# Minibinder design against Schizosaccharomyces pombe Atg8

Target, autophagy-related protein 8 (Atg8): MRSQFKDDFSFEKRKTESQRIREKYPDRIPVICEKVDKSDIAAIDKKKYLVPSDLTVGQFVYVIRKRIKLSPEKAIFIFIDEILPPTAALMSTIYEEHKSEDGFLYITYSGENTFG

Starting binder, 76 residues: NIIKDMLDFLWELADKLESKELKAEYWAEVYSLDTMYREIEERRGENEKRYRERLSELMEKIEETYEELIEELKNQ

This is the structural model for those sequences.
């Protein structure tokens, strides 16, 4: 699936931005979070996040749930490189393994537990 | 300048939040305000009226974020 953020901004602009953030705030993880196109879950109004390096994946999911005001009984799944990451994993560990060449970690979310 | 100082202060307040989830939430909010400020400054000189209107809008959002951050800090 194609990222709207990558469509909206050139690679150089994205790389310059991530480098600026990482140089000024080396303990903050720059994340792009977007809805999977096919899912009928609510679209998020803000794509760019900075998260603490010791935030877990599960804690990030809680932040996204709150942002989109998802009812407690509704499921949400996040994907990184089309894989469901472990909820206990640290965002910093995920970042180092899965960051894009532009320096952002790309996350998508869906109401379904399968990518696509 | 005054806008940059106000934004730096918001970053400082957000750093004091104890909740990692709230910190992520408000870091994202202040990041969007920083982005808005940079976009406004990139267009400086194009239209003075629009420039001042956009700055006024930014200052309102900064005040709102400040009030939210103060309330959150009081509750922890």
């Amino acid at each position: 699936m194609r990222s709207q953020f990558k469509d909206d901004f050139s690679f150089e602009k994205r790389k310059t931005e991530s480098q600026r953030i990482r140089e000024k705030y080396p303990d903050r993880i720059p994340v792009i979070c977007e809805k999977v196109d096919k899912s009928d879950i609510a679209a998020i109004d803000k794509k760019k996040y900075l998260v603490p390096s010791d935030l877990t994946v599960g804690q990030f999911v809680y932040v996204i749930r709150k942002r989109i005001k998802l009812s407690p009984e509704k499921a949400i799944f996040i994907f990184i490189d089309e894989i469901l990451p472990p909820t206990a994993a640290l965002m910093s560990t995920i970042y180092e393994e899965h960051k894009s060449e532009d320096g952002f970690l790309y996350i998508t979310y869906s109401g379904e537990n399968t990518f696509g | 300048n005054i806008i940059k100082d106000m934004l730096d202060f918001l970053w400082e307040l957000a750093d004091k939040l104890e909740s990692k989830e709230l910190k992520a939430e408000y870091w994202a909010e202040v990041y969007s305000l920083d982005t808005m400020y940079r976009e406004i400054e990139e267009r400086r000189g194009e239209n003075e009226k629009r420039y001042r209107e956009r700055l006024s809008e930014l200052m309102e959002k900064i005040e709102e974020t400040y009030e939210e951050l103060i309330e959150e800090l009081k509750n922890q």

The site centers on target strand residues Y49, L50, V51 and P52, with I21 and V63 on neighboring helices. Charged target residues, including E17, R28, K46, K48 and D54, surround this hydrophobic surface. The binder lays its second helix across the site, supported by its first.

Every structure and outcome here comes from computational prediction rather than measurement. Each variant is built on, and compared with, the best design so far, called the reference.

## 1. K20H+E21A+A28W+R38N

In the binder's second helix, K20 pairs with target D54, E21 hydrogen-bonds to target Q59, A28 rests on target Y49, and R38 pairs with target E17. Compared with the reference, these replacements produce far looser predicted binding.

The binder cannot be placed reliably. Lost polar contacts or crowding by the tryptophan could be responsible, but no replacement is isolated.

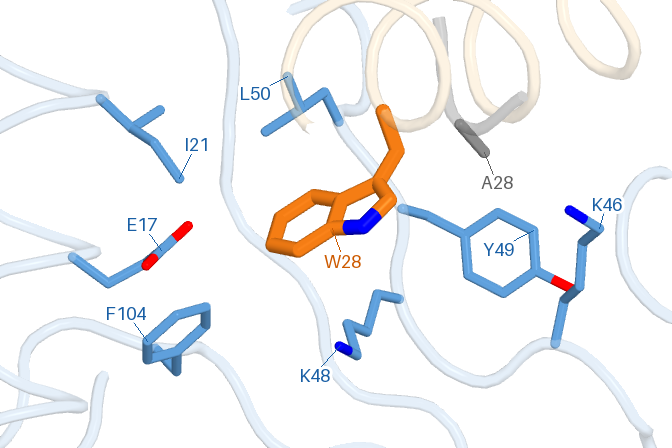
A28W (old side chain gray, new orange) with target residues in blue, including K48, Y49 and L50. Here and below, any dashes link polar atoms that lie close in one sampled model; the text goes by what most predictions agree on, which may be fewer bonds.

## 2. K23R

Binder K23, in the second helix, lies against target P52. When K23R is modeled, the complex is destabilized.

The arginine only grazes P52. Binder K20 gains a hydrogen bond to the target backbone, but binder W11, E21 and Y31 each lose some packing. The broader guanidinium group may seat the helix less well.

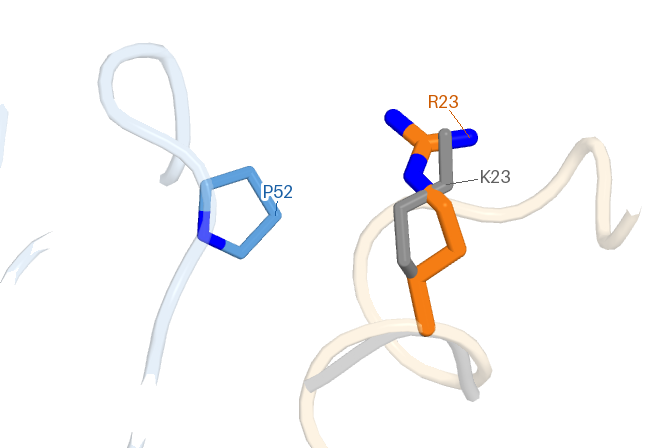
K23R beside target P52.

## 3. W27Y

Binder W27, midway along the second helix, covers target R28, L50, V51 and P52. W27Y pushes predicted binding upward, and this variant becomes the reference.

Tyrosine keeps the same partners. In the first helix, binder D8 gains a salt bridge to target K24, and binder W11 trades target R28 for packing and a hydrogen bond with target Y25. The smaller ring may let that helix settle differently.

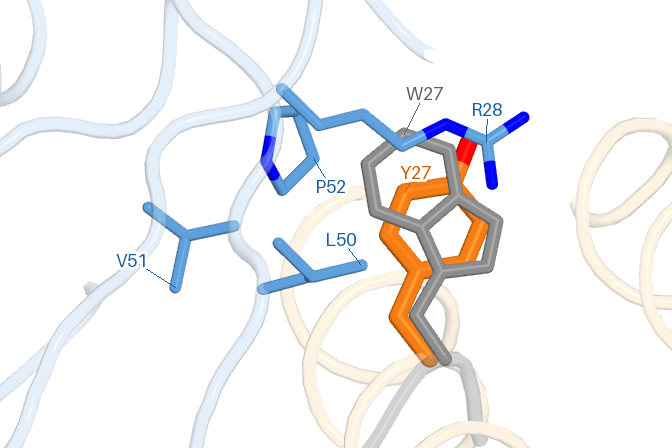
W27Y with target R28, L50, V51 and P52.

## 4. K20P+R38E

Binder K20 forms a salt bridge with target D54, while binder R38 lies against the similarly charged target R20. The pair of replacements rates as neutral for predicted binding and is not kept.

Proline touches target D54 and L55, and glutamate forms a salt bridge with target R20. The first helix loses its links to target K24 and Y25, so gains and losses may cancel.

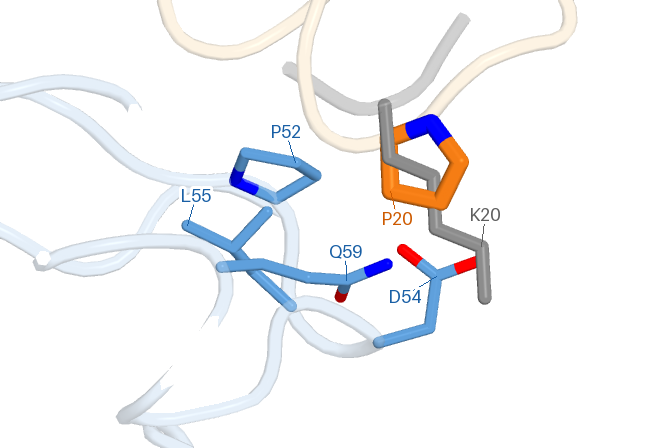
K20P with target P52, D54, L55 and Q59.

## 5. A24V+A28D

Binder A24 sits in light contact with target L50, V51, P52, L55 and V63, and binder A28 rests on target Y49. If these replacements were made, binding would be expected to suffer severely.

No dependable arrangement emerges. Valine may need too much room, or aspartate may bury a charge against a nonpolar surface.

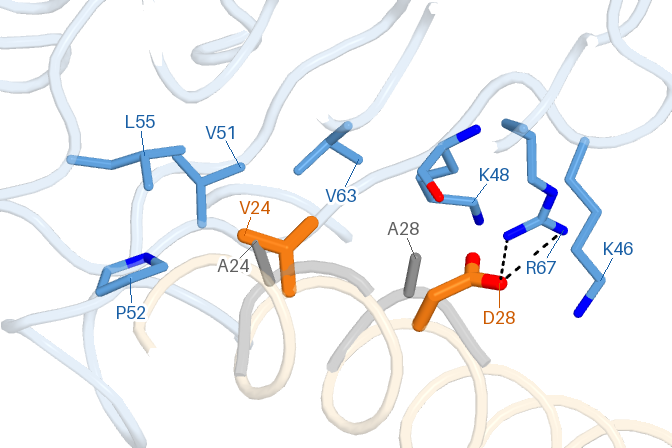
A24V+A28D with target residues including K46, V51, L55 and V63.

## 6. W11T+Y27V

Binder W11 touches target Y25 and L50, and binder Y27 spans target R28 and L50 through P52. Judged against the reference, this variant's predicted hold is far looser.

Its position on the target is uncertain. Two aromatic rings give way to short β-branched side chains, which cover less surface and suit helices poorly. Either effect could contribute.

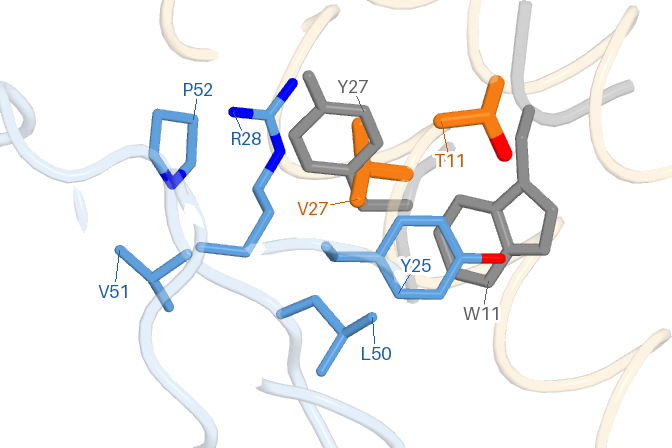
W11T+Y27V with target Y25, R28, L50, V51 and P52.

## 7. W11H+D15K+A28N+Y31V

Binder W11, D15 and A28 contact target Y25, R28 and Y49, respectively. Binder Y31 hydrogen-bonds to target E17 and nestles among target I21, K48, Y49 and L50. Together, the replacements produce much looser computed binding than the reference.

The model gives no trustworthy contacts. Repulsion between the new lysine and target R28, or loss of the ring at binder position 31, are plausible causes that this variant cannot separate.

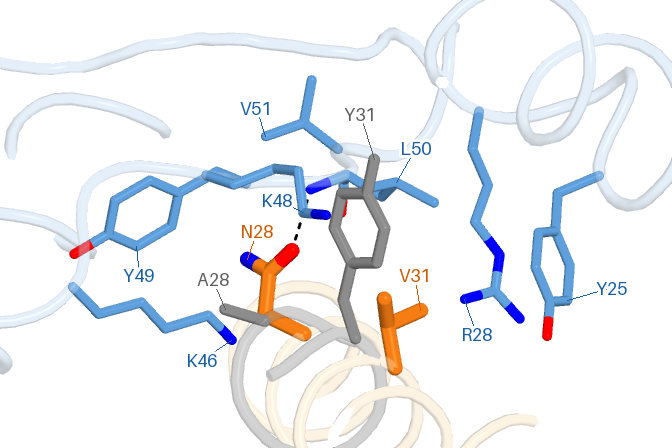
Y31V and A28N with target residues including K48, Y49 and L50.

## 8. E21Y+K23I

Binder E21 hydrogen-bonds to target Q59 and lies along target Y62 and V63, while binder K23 touches target P52. When both replacements are modeled, the complex is strongly destabilized.

The binder finds no convincing placement. Exchanging two charged residues for more hydrophobic ones may remove interactions that orient the helix.

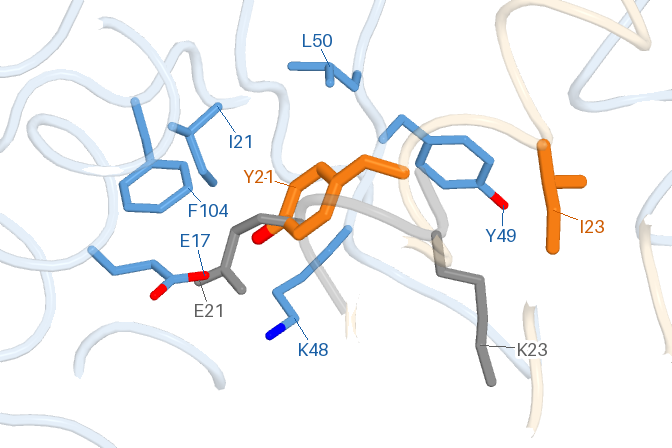
E21Y+K23I, with the reference overlaid on the variant's pose, and target residues including I21, Y49 and L50.

## 9. Y27S

The ring of binder Y27 lies over target R28, L50, V51 and P52. Y27S leaves predicted binding basically where it was, and the reference keeps tyrosine.

Serine still touches target L50 and hydrogen-bonds to target R28, which binder W11 now contacts too. These interactions may compensate for the missing ring, so an aromatic residue does not appear essential here.

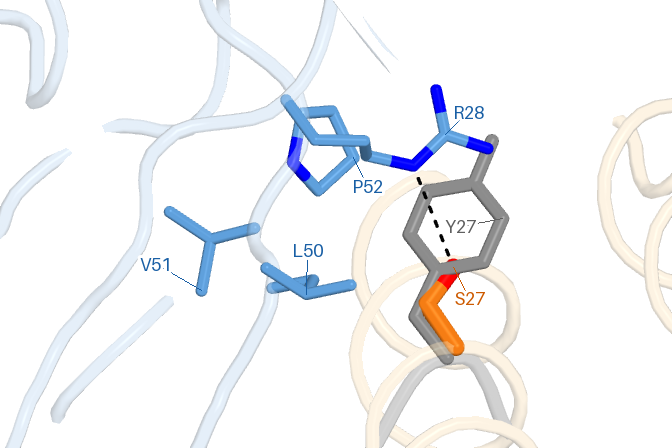
Y27S with target R28, L50, V51 and P52.

## 10. W11E+Y27W

Binder W11 hydrogen-bonds to target Y25 and shares target L50 with binder Y27, which returns here to its starting identity. This combination counts as neutral for modeled binding and is not carried forward.

Glutamate touches target Y25 and forms a salt bridge with target R28, while tryptophan keeps the tyrosine's partners. The new charge pair may offset the loss of the one between binder D8 and target K24.

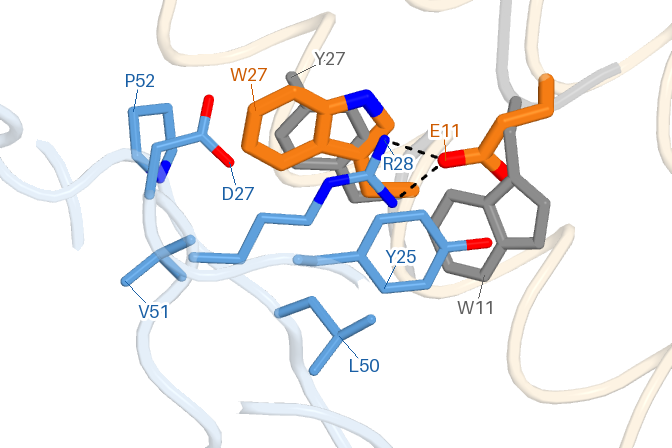
W11E+Y27W with target residues including Y25, R28, L50 and P52.

## 11. K23L

Binder K23 rests against target P52. With leucine in its place, binding is predicted to be badly compromised.

There is no reliable pose, so contacts cannot explain the size of the effect. Since arginine also fares worse, the position may need both the slender shape and the charge of lysine.

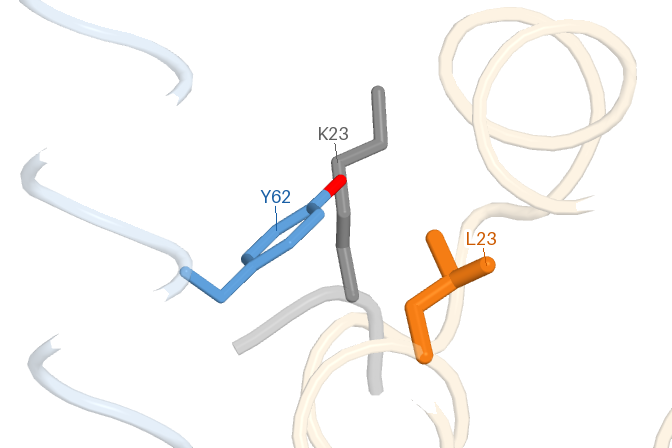
K23L and target Y62, with the reference overlaid on the variant's pose.

## 12. K20P+Y31W

Binder K20 pairs with target D54, and binder Y31 sits among target E17, I21, K48, Y49 and L50. Against the reference, this variant's predicted hold is far firmer, and both replacements are carried forward.

Proline touches D54 but gives up the salt bridge. Tryptophan retains the tyrosine's contacts, including the hydrogen bond to E17, and also reaches target P30 and F104. The larger indole probably fills this hydrophobic pocket more completely, although this variant alone cannot apportion the credit.

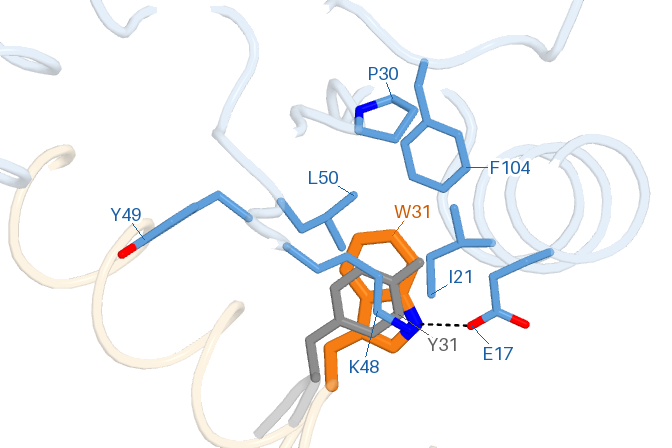
Y31W with target E17, I21, P30, K48, Y49, L50 and F104.

## 13. W31Y

Binder W31, which reaches target P30 and F104, reverts to tyrosine while binder P20 stays. Compared with the reference, W31Y produces far looser predicted binding.

Tyrosine still hydrogen-bonds to target E17 but no longer contacts P30 or F104. This isolates position 31 and points to the tryptophan's deeper packing as the main source of the previous gain.

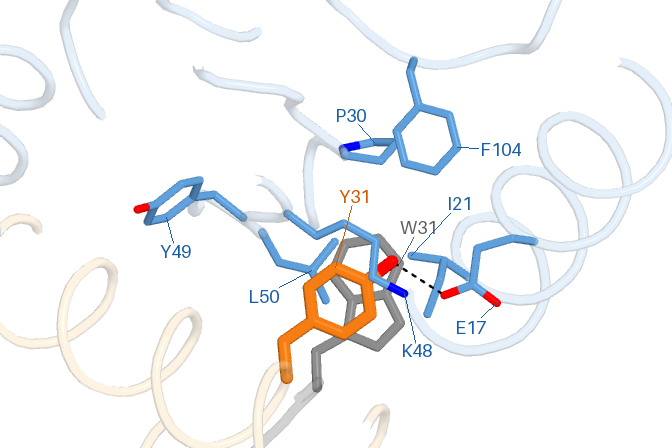
W31Y with target residues including E17, P30 and F104.

## 14. W11M+E25I+E29D+K49G

Binder W11 touches target I21, Y25 and L50. Binder E25 and E29 pair with target K66 and R67, respectively, and binder K49, in the third helix, has no lasting target contact. When these replacements are modeled, the complex is slightly stabilized, and all four enter the reference.

Methionine keeps only the contact with target Y25. Isoleucine gives up the salt bridge, lies against target V63 and makes a backbone hydrogen bond with target R67. Aspartate preserves the pairing with R67, and glycine stays out of the interface. The nonpolar contact with V63 may help, but the small gain cannot be assigned to one replacement.

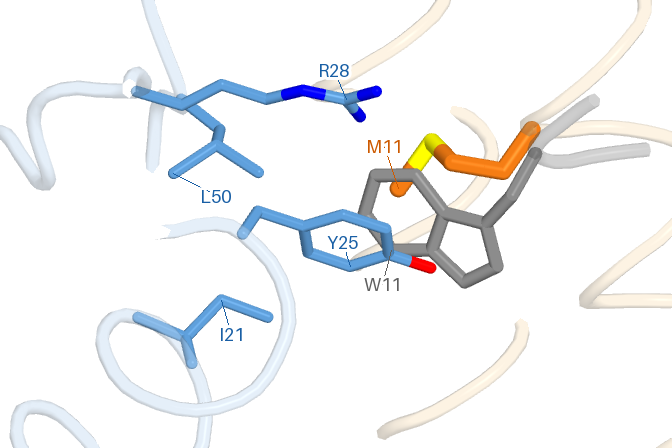
W11M with target I21, Y25, R28 and L50.

## 15. Y27I+S32W+T35Y+R38K

Along the binder's second helix, Y27 covers target R28, L50 and P52, S32 touches target K46, T35 hydrogen-bonds to target K48, and R38 pairs with target E17. These replacements push predicted binding sharply downward, and the reference stands.

No well-defined complex results. Large rings at binder positions 32 and 35 may crowd the target lysines, though the other replacements could also matter.

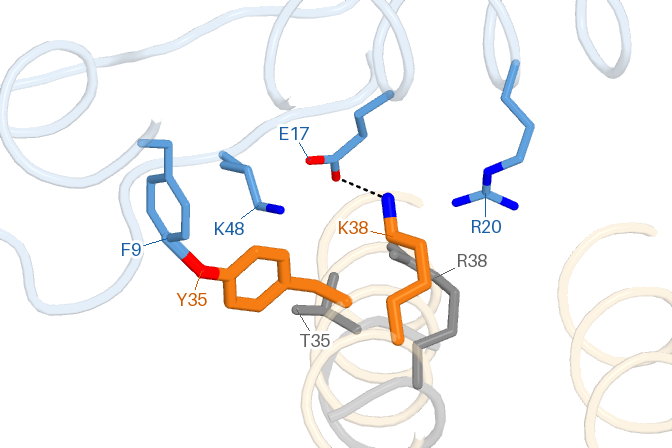
R38K and T35Y with target F9, E17, R20 and K48.

## Final design and target preferences

The best design is variant 14, which carries W11M+K20P+E25I+W27Y+E29D+Y31W+K49G. It is predicted to bind far better than the starting binder, with a confidently modeled interface.

Final sequence: NIIKDMLDFLMELADKLESPELKAIYYADVWSLDTMYREIEERRGENEGRYRERLSELMEKIEETYEELIEELKNQ

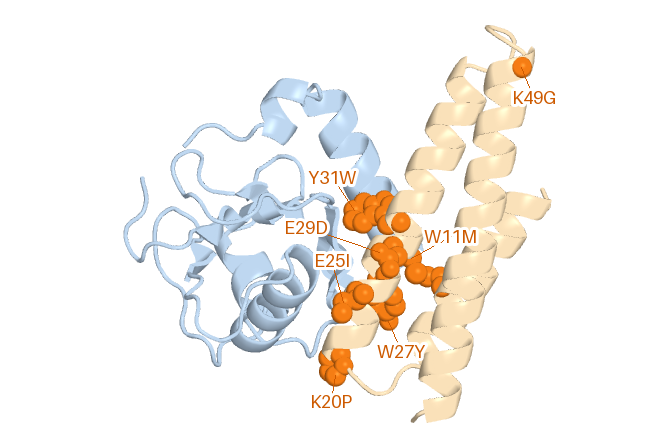
The final complex, with the target pale blue, the binder pale orange and side chains that differ from the start as orange spheres.

Above all, the predictions favor tryptophan at binder position 31, reaching target P30 and F104 while hydrogen-bonding to target E17. They also favor lysine at binder position 23, against target P52. At binder position 27, tyrosine improves on tryptophan as a single replacement, and serine does about as well as tyrosine. Binder position 11 accepts tryptophan, methionine or glutamate beside target Y25 in the combinations tried.

Around this core, the best model pairs acidic binder residues D8, D15, D29 and D34 with target K24, R28, R67 and R20, respectively. Binder R38 pairs with target E17, binder E21 hydrogen-bonds to target Q59, and binder I25 meets target V63.

The predictions argue against arginine or leucine at binder position 23 and a smaller side chain at 31. More tentatively, because the evidence comes from combined replacements, they favor keeping binder A24, A28, S32 and T35 small and uncharged, and avoiding β-branched residues at binder position 27.